# Reading the interface between a minibinder and a SUI1 domain

The starting design is a helical minibinder of 75 residues, set against a SUI1 domain-containing protein from Alveolata.

Target sequence: MASFKPEDELFGQSGGGMGDKGEEDVTRQYIHIRNQQRNGKKSFTLITGVPACFNHKKIVKYLKKSLNCNGNIVEDDNFGTVIQLQGDKRNDVAAFLYEEGIAERDQIKKHMN

Starting binder: EEDEYLERIEKWFKDKLKNPDEITEDDIKRLERLVFLIDDPEFKRKLRKLLEKLKRAFKKRQRKKKKKKEKEEEQ

The predicted pose of the binder on its target:
């Protein structure tokens, strides 16, 4: 398909700064699950976009127990309430949100990086 | 939107009520957790009422199963 054109490589070079930033579609309220690598073997899982109708503190408490990890809530000026978990828990969090009925698969964006 | 999430959850509870023979103990546990995690007090109250109906339907079915087994053993 057209994805291998030189223009796609330019997008890849500045992909974080191009129209893909327009994934900030206001009409689509996605729950984002990201892994942030810190040092070698240390990482954090960051969850943003969980609707305010859910109690974020209770969710963190449950995830800490069920995943046997540390966790915290961080208030960010840009992203709002952020759930932070120790380690790479992207798959576990996505499964939790879906299996508990909190979100559907099309409401969850699990980021691969 | 928050309304989309809450409406989907309410529909799930109501769908379970339409098929009470399919309700499992795990379903009850998951629904209890979900109600616990919801912060909207009006919606939480609505779901608690639906959950109570689900629990009654589940217990009623378990009593029927127990009585049927007891009769079979008496034969």

All structures and effects described here are computed expectations, and real binding may differ.

The binder's helix 1 lies across a largely nonpolar patch that includes the target's I31, P51 and F54. Helix 2 meets the target's K58, I59, Y62 and E100, and the loop after it pairs backbone to backbone with the target's C53. Each candidate mutates the running best, initially this design. Mutated residues are always the binder's, and their contact partners are the target's.

## Helix 1 and the loop after helix 2

We begin with E2V/Y5K/R30A. E2 hydrogen-bonds to the backbone of the target's A52 and C53, Y5 rests on I31, P51, F54, I102, A103 and Q107, and R30 grazes E99 and E100. This variant is predicted to be a severely compromised binder. No reliable pose emerges. Replacing a ring with a charge on a nonpolar patch is a plausible cause, although the mutations are not tested separately.

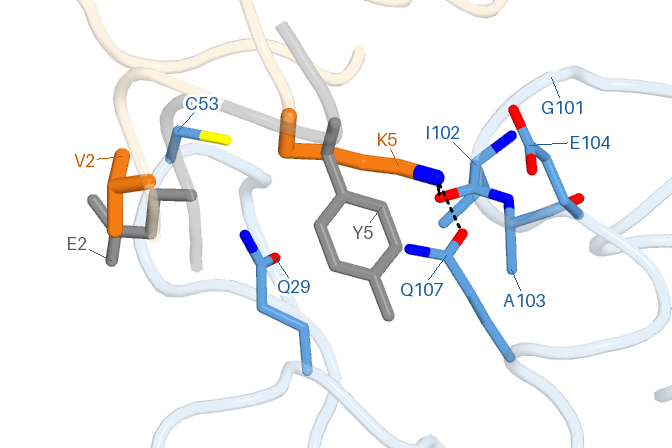
Y5K and E2V near the target's C53, I102, A103 and Q107, with old side chains gray, new ones orange and target residues blue. Only one of the repeated predictions is pictured each time, with dashes for its possible hydrogen bonds; the text goes by what most predictions agree on, which may be fewer bonds.

In R30Y/D39E/D40P, R30 starts at the edge of the target's E99 and E100, D39 pairs with the C53 backbone and hydrogen-bonds to N55, and D40 brushes C53. The set is likely to be very detrimental to binding. The binder has no dependable placement. Proline lacks a backbone NH and restricts the chain, so it may disturb this loop.

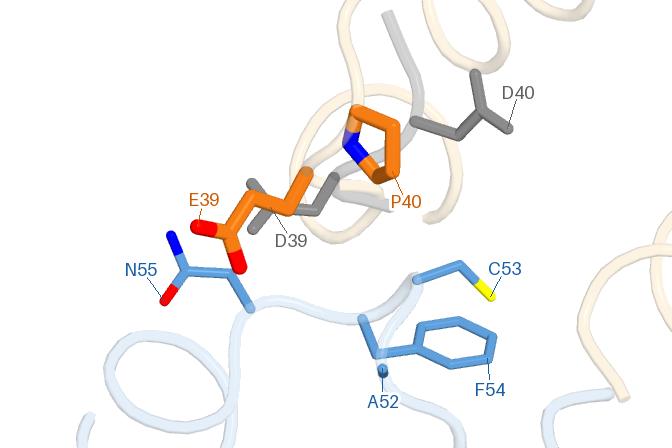
D39E and D40P beside the target's A52, C53, F54 and N55.

The candidate L6E/R8Y/I38L changes L6, which leans on the target's C53; R8, which meets E104 and hydrogen-bonds to Q107; and I38, which contacts F54. With these mutations, the binder is expected to grip far more loosely. The pose shifts: E6 scarcely reaches C53, Y8 has no lasting partner, and the binder's Y5 leaves I31 and A103. L38 touches both C53 and F54, so the helix 1 losses seem the likelier cause.

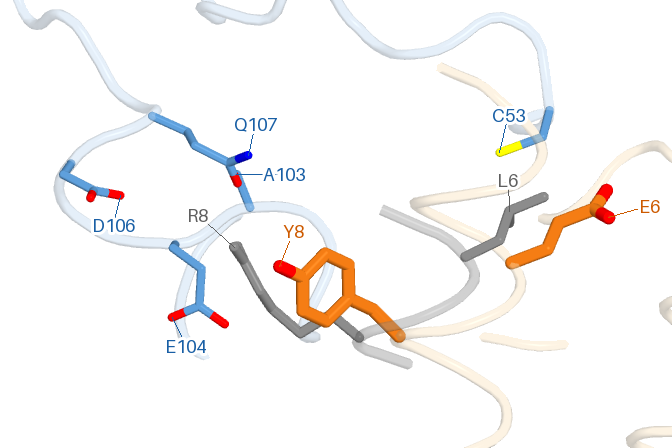
R8Y and L6E with the target's C53, E104, D106 and Q107.

E1P/Y5R/R33S replaces E1, in faint contact with the target's Q29; Y5, on the nonpolar patch; and R33, which lies on Y62 and forms a salt bridge with E100. The predicted affinity falls far behind the running best. No trustworthy complex forms. Position 5 again trades its ring for a charge, and serine cannot supply the salt bridge, so either may contribute.

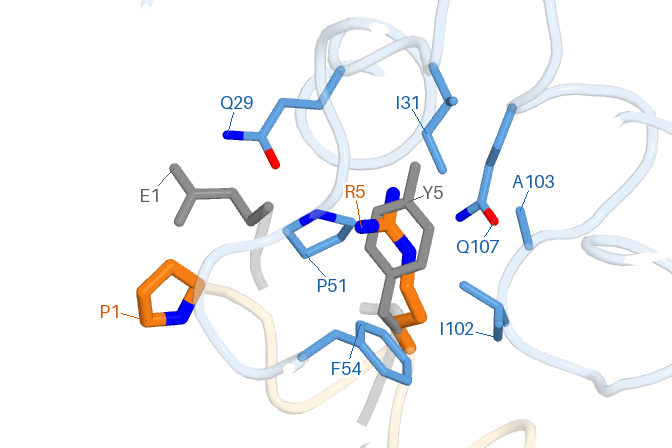
Y5R and E1P with the target's Q29, I31, P51, F54 and I102.

## The rim and the nonpolar contacts inside it

E1H/E4N alters residues that only skim the target, E1 at Q29 and E4 at Q107. The variant is modelled as roughly equivalent to the running best, which stays in place. The new side chains skim the same partners, suggesting a tolerant rim. Elsewhere, the binder's R8 and R30 gain contacts while L34 loses one, with no evident net effect.

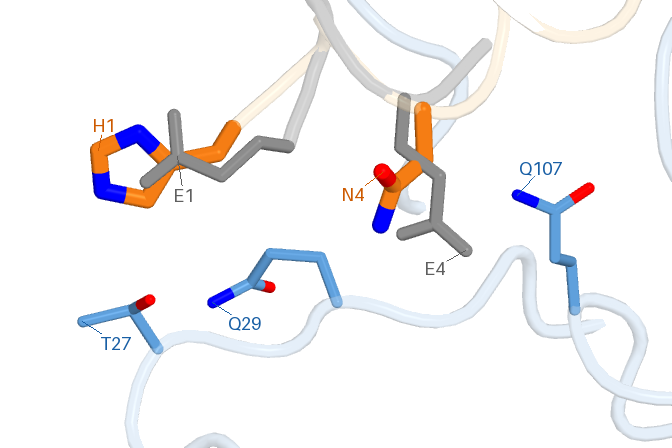
E4N and E1H near the target's T27, Q29 and Q107.

In L6M/R30F/D39E, the old residues are L6 on the target's C53, R30 near E99 and E100, and D39 along C53 and N55. The combination is likely to harm binding greatly. The pose is too uncertain to read. Like the earlier D39E candidate, this one also puts a ring at position 30, so the two changes cannot be disentangled.

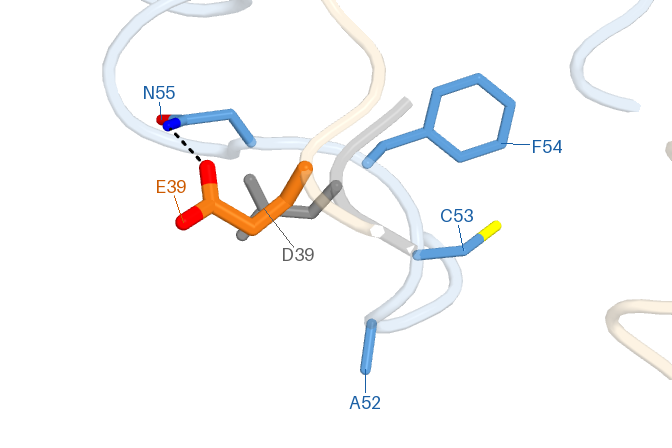
D39E beside the target's A52, C53, F54 and N55.

E4S/Y5F/L34S changes E4 at the fringe of the target's Q107, Y5 on the nonpolar patch, and L34 against G101. The resulting binder is predicted to hold much more loosely. F5 touches only F54, G101 and I102, S4 has no regular partner, and S34 just reaches E100. Losing the leucine may remove nonpolar support between the helices and the target, though its share is not isolated.

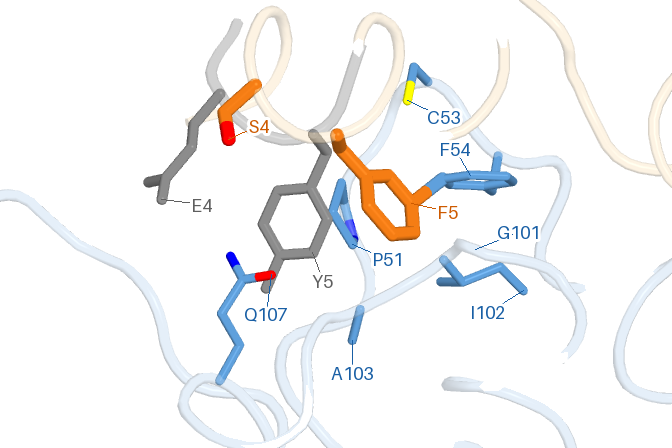
Y5F and E4S with the target's P51, F54, G101, I102 and Q107.

## The end of helix 2 and its surroundings

E2Y/L37H replaces E2, bonded to the backbone of the target's A52 and C53, and L37, which pairs with the N55 backbone and sits against K58 and I59. The computed affinity comes out behind. Y2 hardly touches C53, and the binder's Y5 loses I31, A103 and Q107. H37 keeps the backbone bond, contacts F54, I59 and I102, and hydrogen-bonds to E100. These new contacts apparently do not offset a less well seated helix 1.

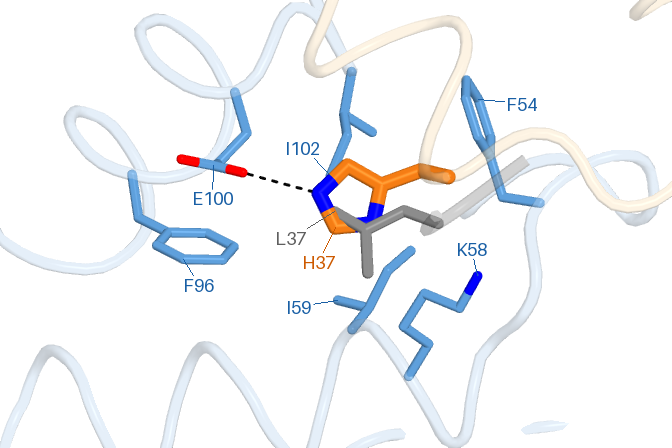
L37H among the target's F54, I59, F96, E100 and I102.

Next is Y5N/I9A/L37I. Y5 covers the nonpolar patch, I9 touches the target's F54, and L37 meets N55, K58 and I59. This variant is expected to be a weaker binder. N5 retains only P51 and a hydrogen bond to Q107, and A9 loses F54. I37 keeps its backbone bond and lies against F54, I59 and I102. The smaller helix 1 side chains probably bury too little nonpolar surface.

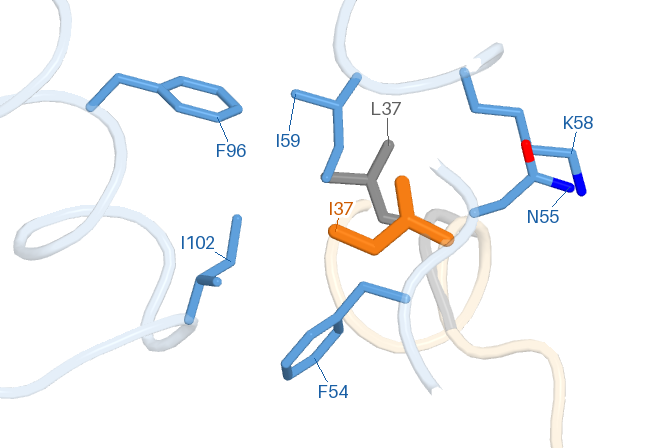
L37I among the target's F54, N55, K58, I59 and I102.

E4N/D39M/K44D involves E4, just reaching the target's Q107; D39, bonded to C53 and N55; and K44, close to the like-charged K58. It is likely to be highly detrimental to binding. No credible pose is found, even though K44D should relieve a repulsion. E4N was tolerated earlier, which points toward the other mutations, perhaps the loss of a polar partner for N55.

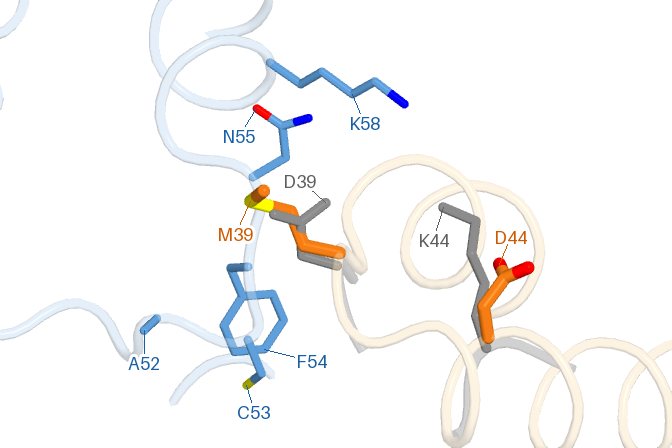
D39M and K44D with the target's C53, F54, N55 and K58.

L6K/L34Q/D39Y replaces L6 on the target's C53, L34 on G101, and D39 beside C53 and N55. The binder is then expected to grip far less tightly. Its position cannot be established. Both leucines become polar and a compact acid becomes a bulky ring, and any of these could unseat it.

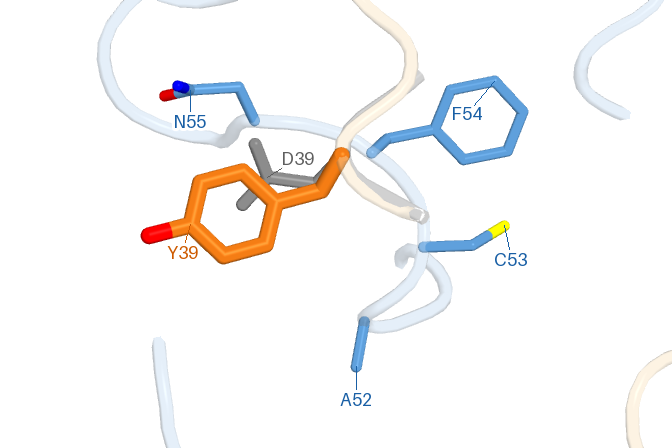
D39Y beside the target's A52, C53, F54 and N55.

In E1Q/W12F/L37M, E1 brushes the target's Q29, W12 has no consistent target contact, and L37 meets N55, K58 and I59. The predicted affinity comes out ahead, and this becomes the running best. M37 keeps the N55 backbone bond and I59 while reaching Y62 and F96. Flexible, unbranched methionine may fit this nonpolar recess better. Q1 and F12 add no contacts, but indirect effects remain possible.

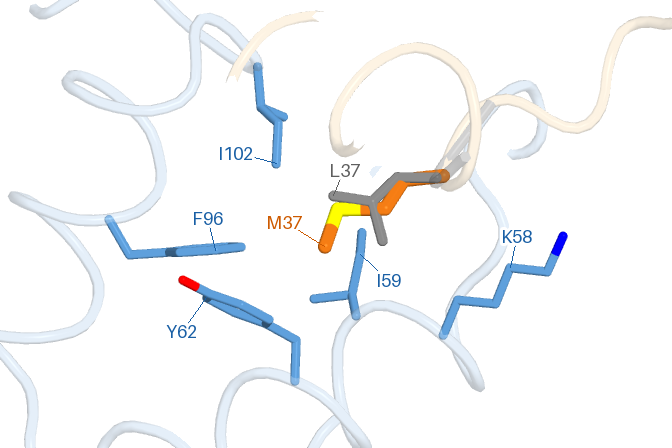
L37M among the target's K58, I59, Y62, F96 and I102.

## Helix 1 and positions 36 and 39

E2S/F13Y changes E2, bonded to the backbone of the target's A52 and C53, and F13, which makes no sustained target contact. The variant is predicted to be an improved binder and is carried forward. S2 simply rests on C53, Y13 stays off the target, and the binder's L34 loses a contact with I102. The contacts do not explain the gain, but they suggest E2's hydrogen bonding is dispensable.

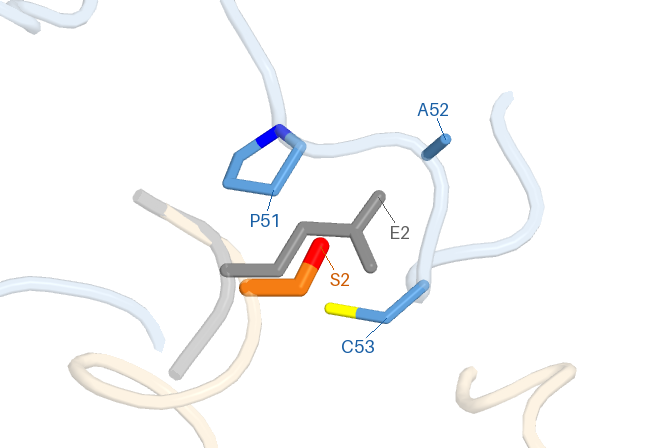
E2S near the target's P51, A52 and C53.

Now consider R8F/D39E. In the running best, R8 hydrogen-bonds to the backbone of the target's G101 and I102, touches A103, and forms a salt bridge with E104. D39 still binds C53 and N55. The pair is likely to be strongly detrimental to binding. F8 lies on G101 and E104 without any polar bond, whereas E39 preserves the loop's bonds and adds packing on C53. Losing arginine beside an acidic surface is the more probable cause.

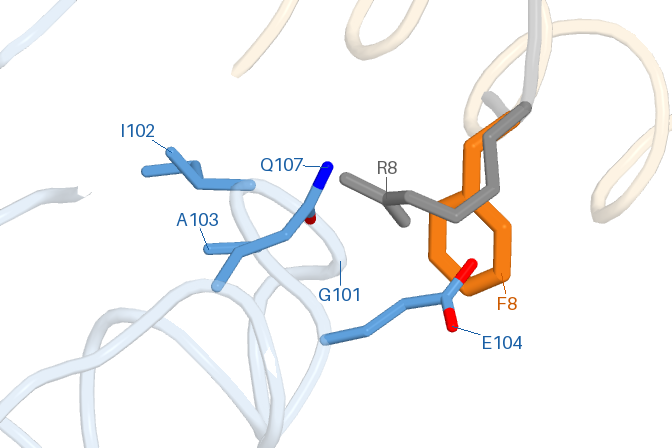
R8F with the target's G101, I102, A103, E104 and Q107.

E4V/Y5F/D21E alters E4, now hydrogen-bonded to the target's Q107; Y5, on I31, P51, F54, A103 and Q107; and D21, which has no stable partner. The modelled grip is looser than that of the running best. V4 touches Q29 instead, E21 stays uninvolved, and F5 spreads toward Q29, Y30 and I102 but leaves F54. The binder's R8 also loses its bond to I102. Slipping off F54 may matter more than the added contacts.

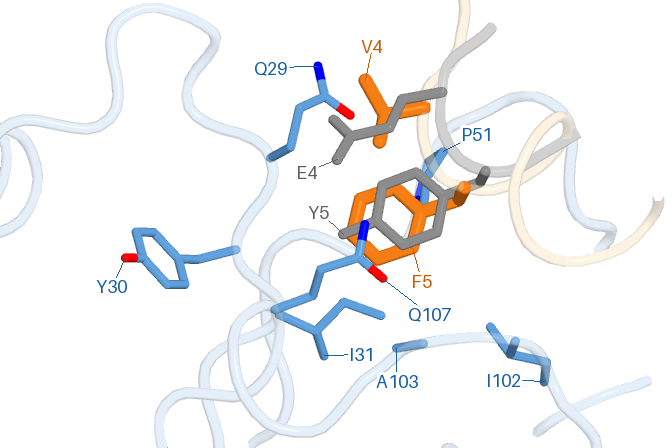
Y5F and E4V with the target's Q29, Y30, I31, P51 and Q107.

Y5F/F36D changes the same tyrosine together with F36, which lies on the target's K58 and bonds to it through the backbone. The predicted affinity comes out about even, so the running best is unchanged. F5 keeps the tyrosine's partners and adds Q29. D36 forms a salt bridge with K58 and a hydrogen bond with Y62. The binder's R8 leaves the G101 and I102 backbone for D106, near the like-charged R28, and E4 loses its Q107 bond. Gains and losses may cancel.

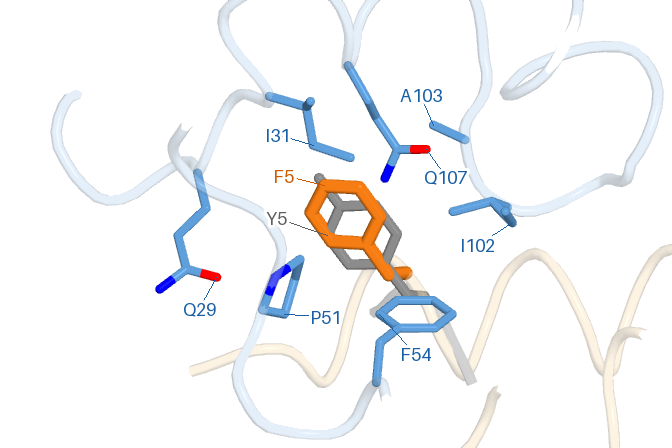
Y5F with the target's Q29, I31, P51, F54, A103 and Q107.

Y5F/F36D/D39E repeats those mutations and also replaces D39, bonded to the target's C53 and N55. This variant is modelled as a better binder and becomes the running best. F5 and D36 behave as just described, while E39 keeps the loop's bonds and adds packing on C53 and F54. Only D39E separates this candidate from the previous one, so it earns the credit in this setting, probably through its extra methylene. The earlier losses with D39E may reflect its companion mutations.

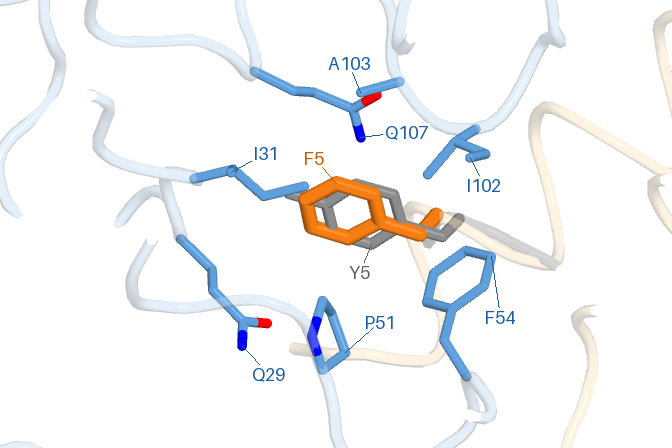
Y5F among the target's Q29, I31, P51, F54 and Q107.

## Helix 2 against the target's helices

R30I/D36F/M37I replaces R30, now hydrogen-bonded to the backbone of the target's E99; D36, bonded to K58 and Y62; and M37, against K58, I59, Y62 and I102. The set is likely to damage binding severely. I30 merely touches E100, F36 gives up the salt bridge, and I37 contacts F54, I59 and I102 but not Y62. The binder's E39 also loses F54, and D40 its backbone bond to C53. Helix 2 and the loop appear to loosen together.

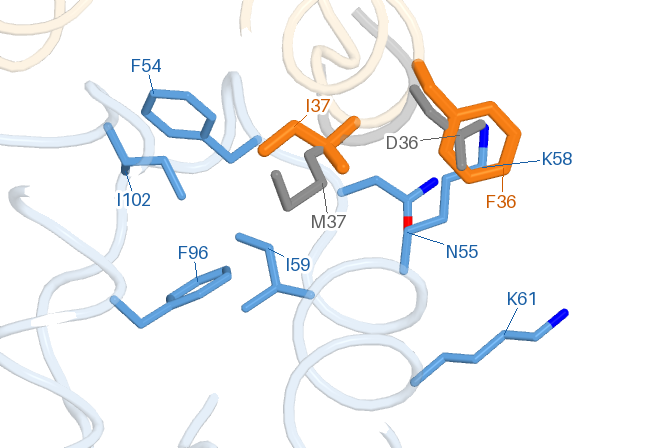
M37I and D36F with the target's F54, K58, I59, F96 and I102.

L6F/R30K/R33Q changes L6 on the target's C53, R30 on E99 and E100, and R33 on Y62 and E100. The binder is expected to hold less tightly. F6 makes no lasting contact, K30 keeps only the E99 backbone bond, and Q33 keeps Y62 but loses the salt bridge. Weaker engagement of E100 and the lost leucine contact are both plausible causes.

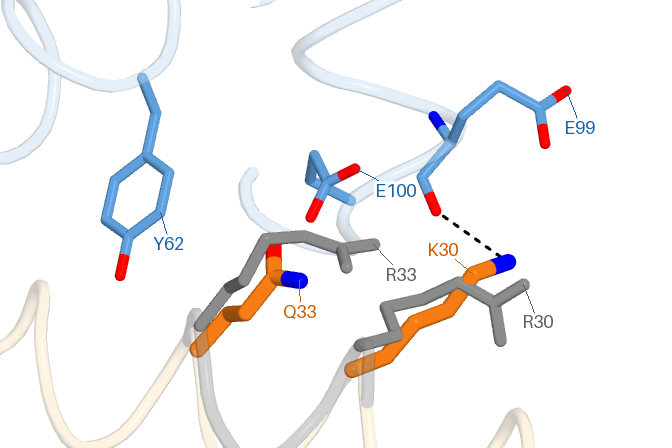
R33Q and R30K near the target's Y62, E99 and E100.

## What this target wants from a binder

The best design overall carries E1Q/E2S/Y5F/W12F/F13Y/F36D/L37M/D39E. It is predicted to bind far better than the start, with a confidently modelled interface.

Final binder: QSDEFLERIEKFYKDKLKNPDEITEDDIKRLERLVDMIEDPEFKRKLRKLLEKLKRAFKKRQRKKKKKKEKEEEQ

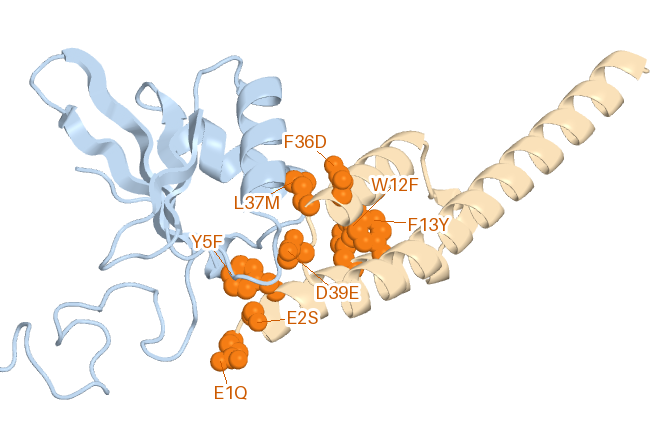
The whole final complex, with the target pale blue, the binder pale orange, and side chains that differ from the start as orange spheres.

The predictions favor a nonpolar center. Binder position 5 suits an aromatic ring, tyrosine or phenylalanine, over the target's I31, P51 and F54. The binder's L6, I9, L34 and I38 add packing on C53, F54 and I102. At position 37, methionine reaching I59 and Y62 is favored, while histidine and isoleucine appear only in weaker candidates.

Around this center, the predictions favor complementary charge. Arginines at binder positions 8, 30 and 33 face the target's acidic E104, D106, E99 and E100. Aspartate at 36 pairs with K58, though it shows no gain of its own. Glutamate at 39 maintains the bonds to C53 and N55 while packing on F54. Position 1 is tolerant, and a small serine suffices at 2.

The predictions argue against charged or small residues at 5, polar ones at 6 and 34, rings at 8 and 30, methionine or tyrosine at 39, and proline at 40. These warnings come from combined mutations, so they are less certain for any single position.